# Interface preferences of a minibinder against a rhodanese-related sulfurtransferase

The target is a rhodanese-related sulfurtransferase from Actinomycetes, or possibly one domain of it. The binding site consists mostly of loops, with smaller contributions from helices and a strand.

Target sequence: METTPELAAHLAAARAHFAGRLAFETDVSDAHAALEAGEPGVVLIDTRNREAWDQGHARGAIHLPKPDMPARIPAEFAPGTRFIVYCWGPGCNGATRAGLIISELGYEVKEMIGGFEYWAREGFPVDKVVRDDAGNESVEDGTYPVDPLTSPLPVAGNRIVCDC

Starting design, a helical minibinder of 73 residues: SEQMLEWLRRRFERLKELYETGGYRGELRNYRYHLRHYLRRAEVFLKQYPNSPAVGEVERRYREVREILRELQ

Folding the sequences together gives this model.
């Protein structure tokens, strides 16, 4: 079958799109594994507001809303830090917007696809923040039960493995 | 390596200042995270540049930050 110039151009655009997704996106299992391995310079960012963070966030994440990123990222993280960013879940483009900001600051970044919703549904560790009347905070385990809809894949250790 | 060393120097001074003034107390967990981040990045510097003239400086500050982290756990 001969490829027309129009089809060839479409396929080139498609390859660039899917290559971009593989380069700049990660899933929750891979993000969790990277944190568990303690890879130097890998940082998971919760881009949501304080109320969302307090209600529950991925254990090991740093809270950093988008407006604070231009000042805080260069000050708080070493050059060459690789960021993984997340928001609420699939219907939220907050992490995509954060990825743009971070890449413009000169750092590698991937979006964790599925966000906090998929992290929680997979049963990965969650912390929640409880504040007393004096404003003192404590951290409690907020890990959710594994959602049965996410369990058909083989499990390697304590994570879901996407073996495609 | 000059950008990493410059960052390590500035970051140490800020982390030390927060410790000395008690400015970390409102967000202790975040502060401990950044102490750990500093330590990991300093370890990378020492491993990648073992002959740097700054090794002594980075090693001393590394130990100081480890002590701070130990006291705050």
């Amino acid at each position: 079958m001969e490829t027309t110039p129009e089809l060839a151009a479409h396929l080139a655009a498609a390859r660039a799109h899917f290559a971009g997704r593989l380069a700049f996106e990660t899933d929750v299992s891979d993000a969790h594994a990277a944190l568990e391995a303690g890879e130097p310079g890998v940082v998971l960012i919760d881009t949501r507001n304080r109320e969302a963070w307090d209600q529950g966030h991925a254990r090991g994440a740093i809270h950093l809303p988008k407006p604070d990123m231009p000042a805080r990222i260069p000050a708080e993280f070493a050059p060459g830090t690789r960021f993984i960013v997340y928001c609420w879940g699939p219907g939220c483009n907050g992490a995509t917007r954060a990825g743009l900001i971070i890449s413009e600051l000169g750092y590698e970044v991937k979006e964790m696809i599925g966000g906090f919703e998929y992290w929680a549904r997979e049963g990965f560790p969650v912390d929640k923040v409880v504040r007393d009347d004096a404003g003192n905070e404590s951290v409690e385990d907020g890990t959710y039960p594994v959602d049965p809809l996410t369990s058909p894949l083989p499990v390697a250790g304590n994570r879901i493995v996407c073996d495609c | 390596s000059e950008q990493m060393l410059e960052w390590l120097r500035r970051r140490f001074e800020r982390l030390k200042e927060l410790y000395e003034t008690g400015g970390y107390r409102g967000e202790l967990r975040n502060y401990r995270y950044h102490l750990r981040h500093y330590l990991r990045r300093a370890e990378v510097f020492l491993k990648q540049y073992p002959n740097s003239p700054a090794v002594g400086e980075v090693e001393r500050r590394y130990r100081e930050v480890r002590e701070i982290l130990r006291e705050l756990q």

All structures, and the effect of each edit on binding, are computed rather than measured. Each step is compared with the parent, the best design so far, and edits are carried forward only where stated.

## Helix 2 and the adjoining face of helix 1

Step 1 makes the edit Arg40Phe in binder helix 2, and predicted affinity is lower. The arginine only grazes target Gly38, and the variant cannot be placed reliably. An aromatic ring may fit poorly beside this loop, although the contacts do not establish why.

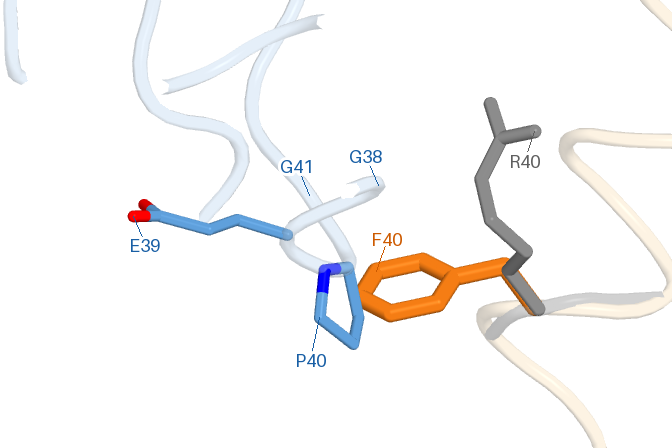
Arg40Phe laid onto the parent's pose near target Gly38 and Pro40, with the old side chain gray, the new one orange and target residues blue. Throughout, dashed lines are the polar contacts of just the one model drawn; the discussion ignores those that don't recur across predictions.

Step 2, Tyr33Pro, reduces predicted binding. The tyrosine rests against target Ile62, whereas the proline variant has no dependable pose. Proline lacks a backbone amide hydrogen and probably distorts helix 2.

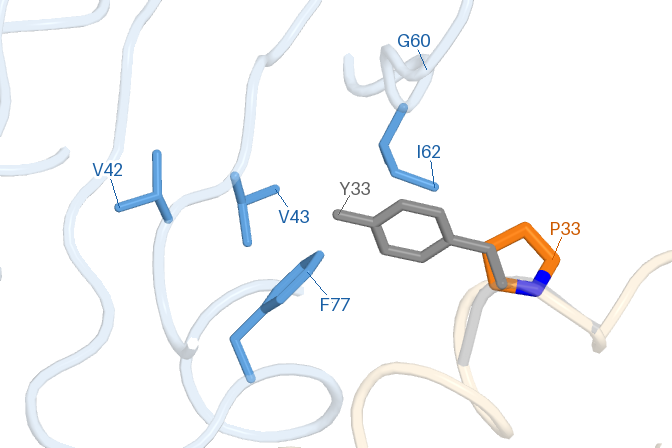
Tyr33Pro laid onto the parent's pose near target Val43 and Ile62.

With Arg29Tyr, step 3 leaves predicted binding essentially unchanged. The arginine hydrogen-bonds to target His57, forms a salt bridge with Asp127 and lies against Val139. Tyrosine keeps these partners, touches target Trp53 and adds hydrogen bonds involving Gly60 and Glu137. The additions may simply offset the lost charge pair.

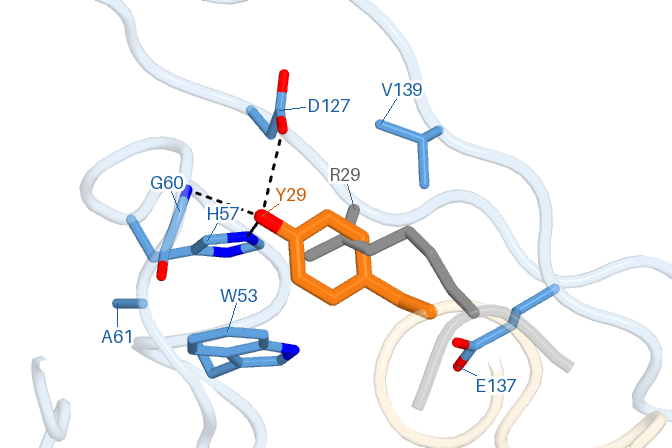
Arg29Tyr among target Trp53, His57, Asp127 and Val139.

Step 4 introduces Trp7Leu in helix 1, and the modelled interaction gets weaker. Tryptophan covers target Glu76, Phe77, Ala78 and Pro79 and hydrogen-bonds to the Phe77 backbone. The variant's pose is uncertain, plausibly because leucine offers neither the broad ring nor its donor nitrogen.

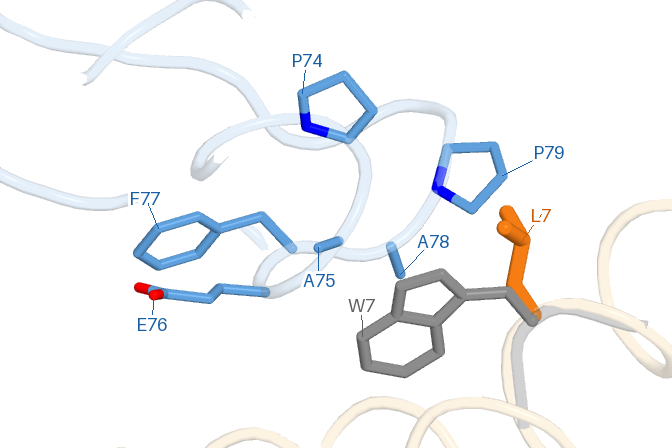
Trp7Leu overlaid on the parent's pose beside target Glu76 to Pro79.

In step 5, Arg41Met in helix 2 gives much higher predicted affinity and is carried forward. Arginine touches target Gly41 and Ala78 and bonds to the Pro79 backbone. Methionine keeps only Ala78, while binder His37 gains contact with target Thr81. A flexible, uncharged chain probably costs less to bury here, outweighing the lost hydrogen bond.

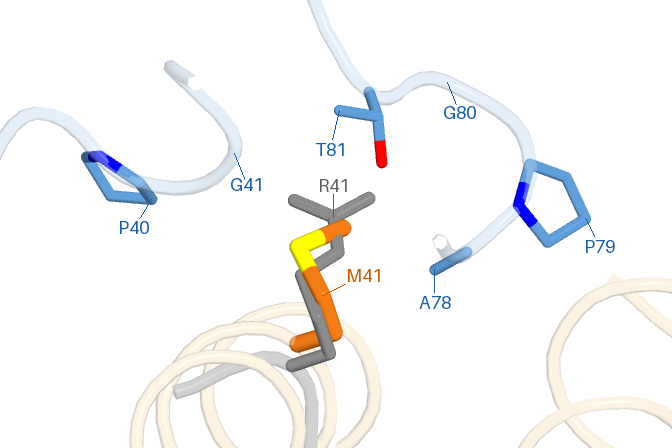
Arg41Met near target Gly41, Ala78 and Pro79.

Step 6, Trp7Ile+Arg11His+His34Lys, is far inferior by the score. In the parent, each of these residues lies against target Glu76; binder His34 also hydrogen-bonds to it, and Trp7 bonds to nearby target backbone. No reliable pose emerges, and the loss cannot be assigned to one edit.

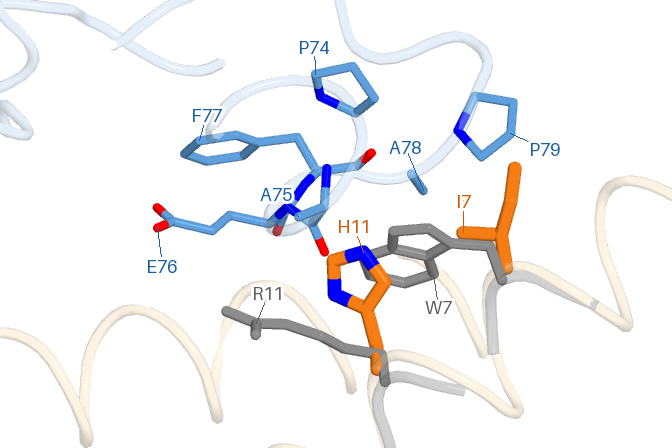
Trp7Ile+Arg11His overlaid on the parent's pose near target Glu76 and Phe77.

Arg40Asn, in step 7, improves predicted binding and joins the parent. Arginine has only marginal contact with target Gly38, and asparagine has no persistent partner at this stage, so the contacts do not explain the gain. Taken with the phenylalanine result, it suggests a preference for a small polar residue.

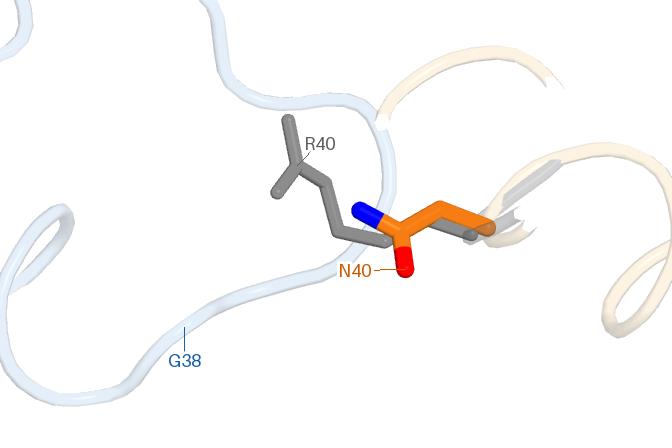
Arg40Asn beside target Gly38.

Step 8 applies Trp7Ile alone, and predicted affinity is much lower. The parent's tryptophan lies across target Glu76 to Pro79 and bonds to the backbones of Pro74, Ala75 and Phe77. Isoleucine leaves the pose unresolved, so this edit is severely damaging even without its companions from step 6.

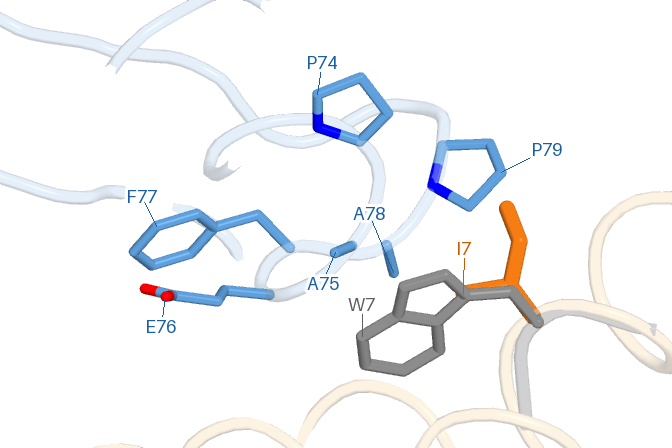
Trp7Ile laid onto the parent's pose along target Pro74 to Pro79.

Step 9, His37Phe in helix 2, strengthens the modelled interaction and is retained. Histidine touches target Phe77 and Thr81 and bonds to the Ala78 backbone. Phenylalanine instead sits against target Val43 and Phe77, and binder Met41 reaches target Pro40. Nonpolar packing apparently more than repays the hydrogen bond in this parent.

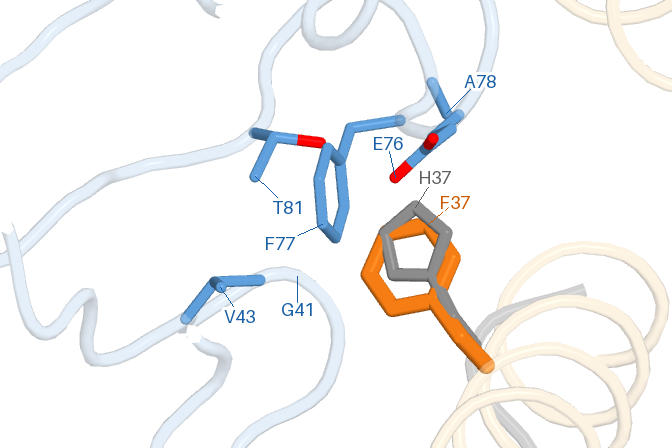
His37Phe among target Val43, Phe77, Ala78 and Thr81.

In step 10, Trp7Met sharply reduces predicted binding. The ring's contacts with target Glu76 to Pro79 give way to an uncertain pose. Flexible methionine does not replace it any more than the branched residues do, suggesting that hydrophobicity alone is insufficient.

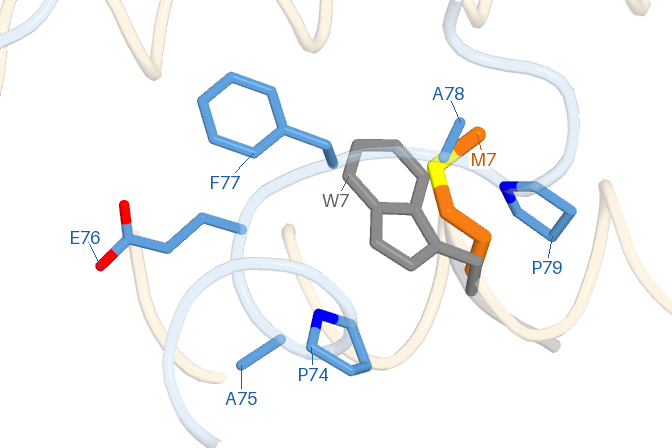
Trp7Met overlaid on the parent's pose beside target Glu76 to Pro79.

## The middle of helix 2

Step 11, Tyr33Asn, is about level with the parent by the score and is not kept. Asparagine preserves the contact with target Ile62, adds Gly60 and hydrogen-bonds to the Ala61 backbone. Elsewhere, binder Arg25 engages target Asn136 and Glu137, but binder Arg29 loses target His57 and Met41 loses target Pro40. These changes may cancel.

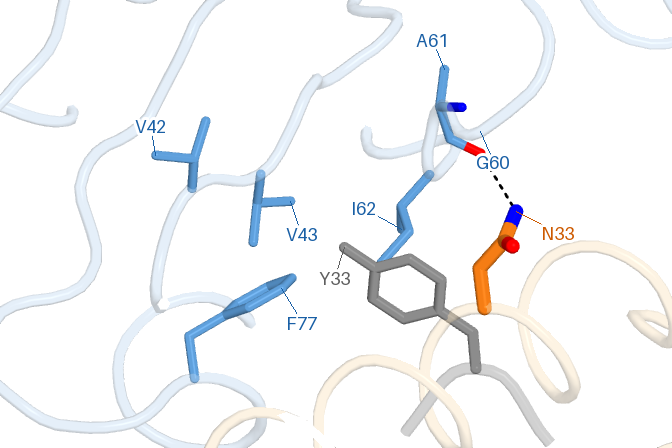
Tyr33Asn near target Gly60, Ala61 and Ile62.

Tyr33Ala, in step 12, lowers predicted affinity. Alanine still touches target Ile62, and binder Arg25 and Arg29 change partners much as before. A methyl group offers neither tyrosine's surface nor asparagine's hydrogen bond, which may account for the difference.

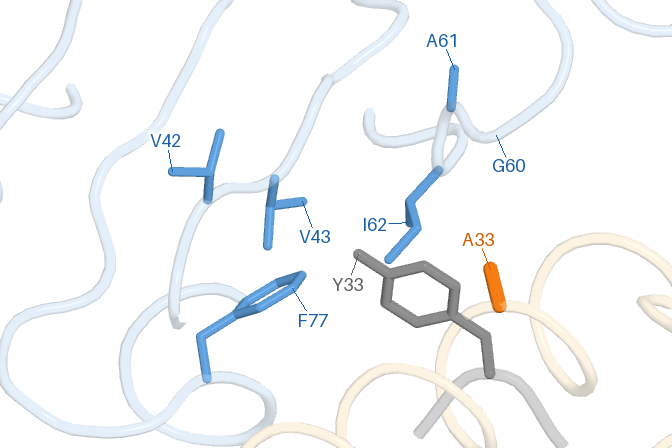
Tyr33Ala near target Val43, Ala61 and Ile62.

Step 13 combines Gly26Lys+Tyr33Asn+Phe37His; predicted binding is improved, and the variant becomes the parent. In the binder's loop, glycine only brushes target Glu137, whereas Lys26 bonds through its backbone to target Arg131 and also bonds to the Ala134 backbone. Binder Asn33 again reaches the backbone of target Ala61. The restored His37 bonds to that of target Ala78 while touching Val43, Phe77 and Thr81.

Binder Arg25 and Leu28 also gain backbone hydrogen bonds with target Glu137, as Arg29 leaves target His57, Asp127 and Val139. Tyr33Asn alone is neutral and Phe37His reverses an earlier gain, but Gly26Lys is not tested alone, so the credit belongs to the combination.

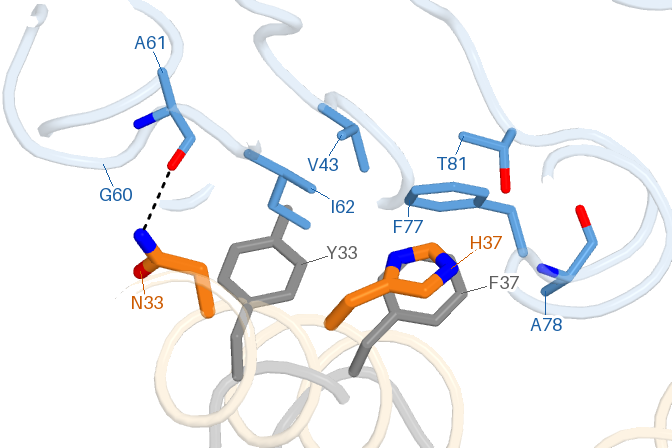
Tyr33Asn+Phe37His among target Val43, Ala61, Ile62, Phe77 and Ala78.

## The binder loop and its flanking helices

With Lys26Met+Glu27Leu+Leu72Ile in step 14, the modelled interaction gets much weaker. Methionine rests on target Gly135 in place of lysine's hydrogen bonds to Arg131 and Ala134. Binder Leu27 removes a like charge near target Glu137, while position 72 in helix 3 has no stable target contact with either side chain. The lost bonds may outweigh any relief of repulsion, although the edits are not separated.

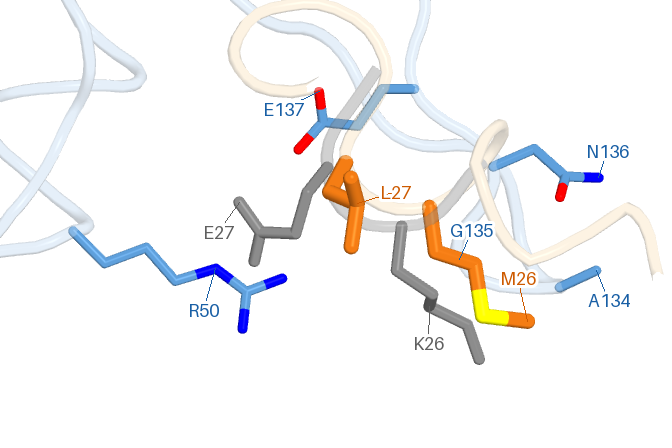
Lys26Met+Glu27Leu beside target Ala134 to Glu137.

Step 15, Arg25Gly, greatly lowers predicted affinity. Arginine lies against target Asn136 and pairs backbone to backbone with Glu137. Glycine holds neither contact, and binder Lys26 loses its bond to target Ala134. Since glycine could in principle make the same backbone bond, the larger residue probably helps hold the loop in shape.

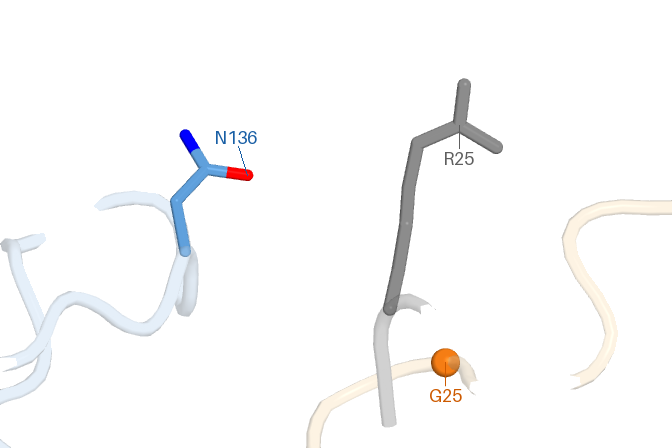
Arg25Gly beside target Asn136.

Gln3Tyr+Arg29Phe+His37Ser makes step 16 markedly inferior by the score. Binder position 3 loses a glancing contact with target Pro79. Phe29 spreads over a target surface that includes His57, Val129 and Val139, but gives up the salt bridges that arginine now makes with Glu137 and Asp141. Ser37 scarcely reaches target Val43 and lacks histidine's packing and hydrogen bond. The vacated space and the lost charge pairs are both plausible causes.

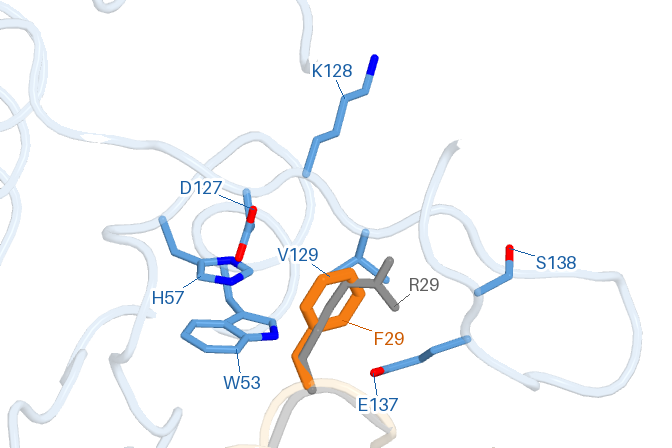
Arg29Phe among target His57, Asp127, Val129 and Glu137.

In step 17, Arg10Trp in helix 1 strongly reduces predicted binding. Arginine hydrogen-bonds to the backbone of target Ala75, whereas tryptophan merely leans on that residue; binder Leu28 also loses its packing against target Glu137. This part of the target backbone seems to favor a long, flexible donor over a rigid ring.

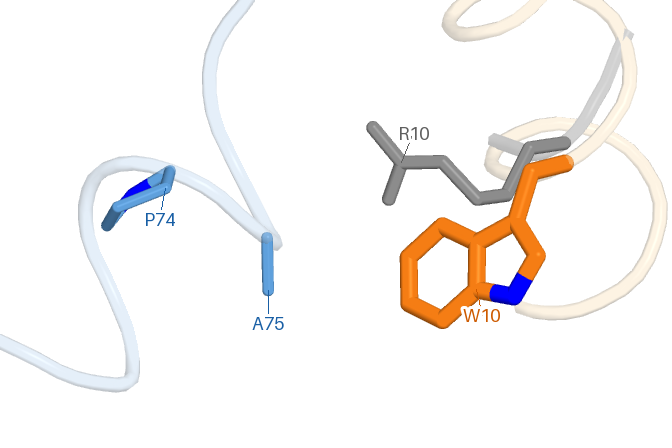
Arg10Trp near target Pro74 and Ala75.

Step 18 repeats Trp7Ile in the current parent, and predicted affinity is again far lower. Without the ring against target Glu76 to Pro79, the binder has no reliable placement. The added loop contacts evidently cannot compensate.

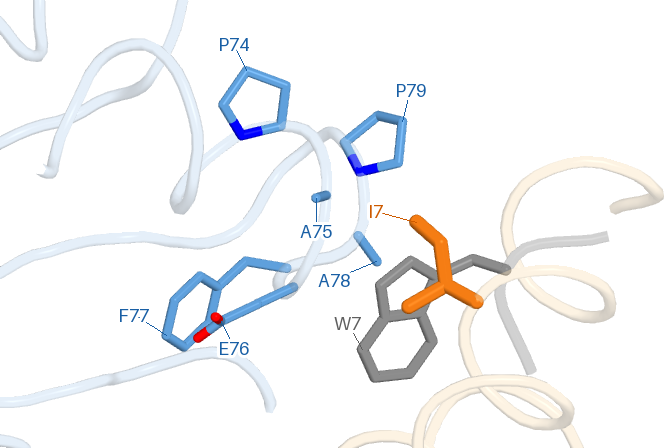
Trp7Ile overlaid on the parent's pose near target Glu76 to Pro79.

Step 19, Lys26Gly+Glu27Asn+Leu28Arg, weakens the modelled interaction by a wide margin. Gly26 lacks the bonds to target Arg131 and Ala134. Arg28 keeps leucine's backbone bond to target Glu137 but not its packing against Glu137 and Val139, and binder Arg25 also disengages. Asn27 removes the like charge near target Glu137, yet any benefit appears swamped by a loosened loop; no single edit is isolated.

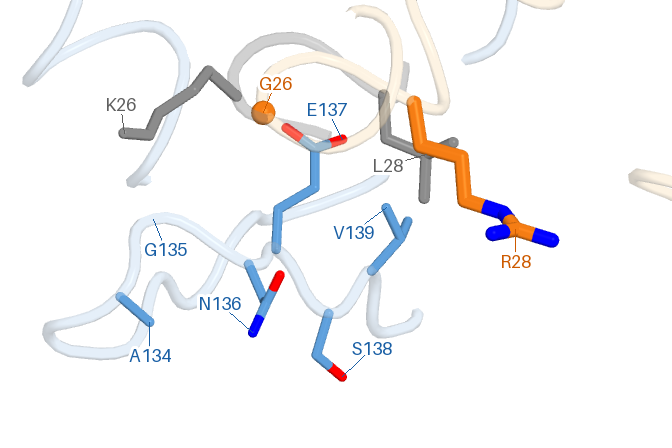
Lys26Gly+Leu28Arg along target Ala134 to Val139.

## The interface as a whole

The best design is that of step 13. It differs from the start by Gly26Lys+Tyr33Asn+Arg40Asn+Arg41Met, with much higher predicted affinity and a confidently modelled interface.

Final sequence: SEQMLEWLRRRFERLKELYETGGYRKELRNYRNHLRHYLNMAEVFLKQYPNSPAVGEVERRYREVREILRELQ

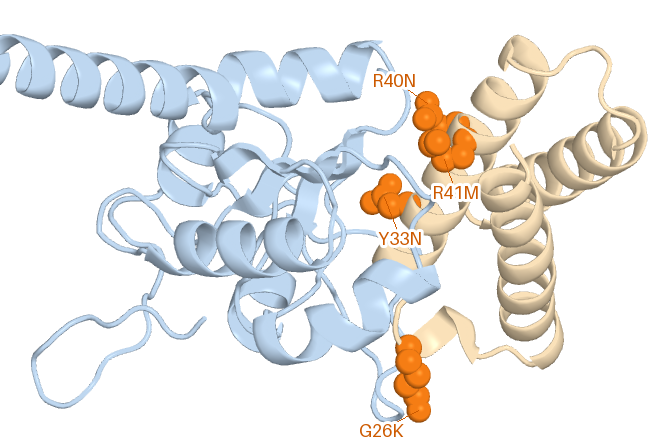
The final complex, with the target pale blue, the binder pale orange and side chains that differ from the start as orange spheres.

In binder helix 1, the predictions favor tryptophan at position 7, covering target Glu76 to Pro79 and bonding to the backbone, with arginine at position 10 as a neighboring donor. In helix 2, they favor a ring at position 37 against target Val43 and Phe77, and uncharged methionine at 41 against target Ala78. Position 40 suits a small polar asparagine, which in the final model bonds to the backbones of target Gly38 and Gly41. Position 33 accepts tyrosine or asparagine beside target Ile62.

Along the target loop from Arg131 to Asp141, the favored binder residues are Arg25, Lys26, Leu28 and Arg29. Support for Lys26 and Leu28, as for His34 against target Glu76, comes only from combined edits, and position 29 tolerates tyrosine in the starting design. The predictions argue against aliphatic residues at binder position 7, bulky aromatics at 10 and 40, proline or alanine at 33, and glycine at 25.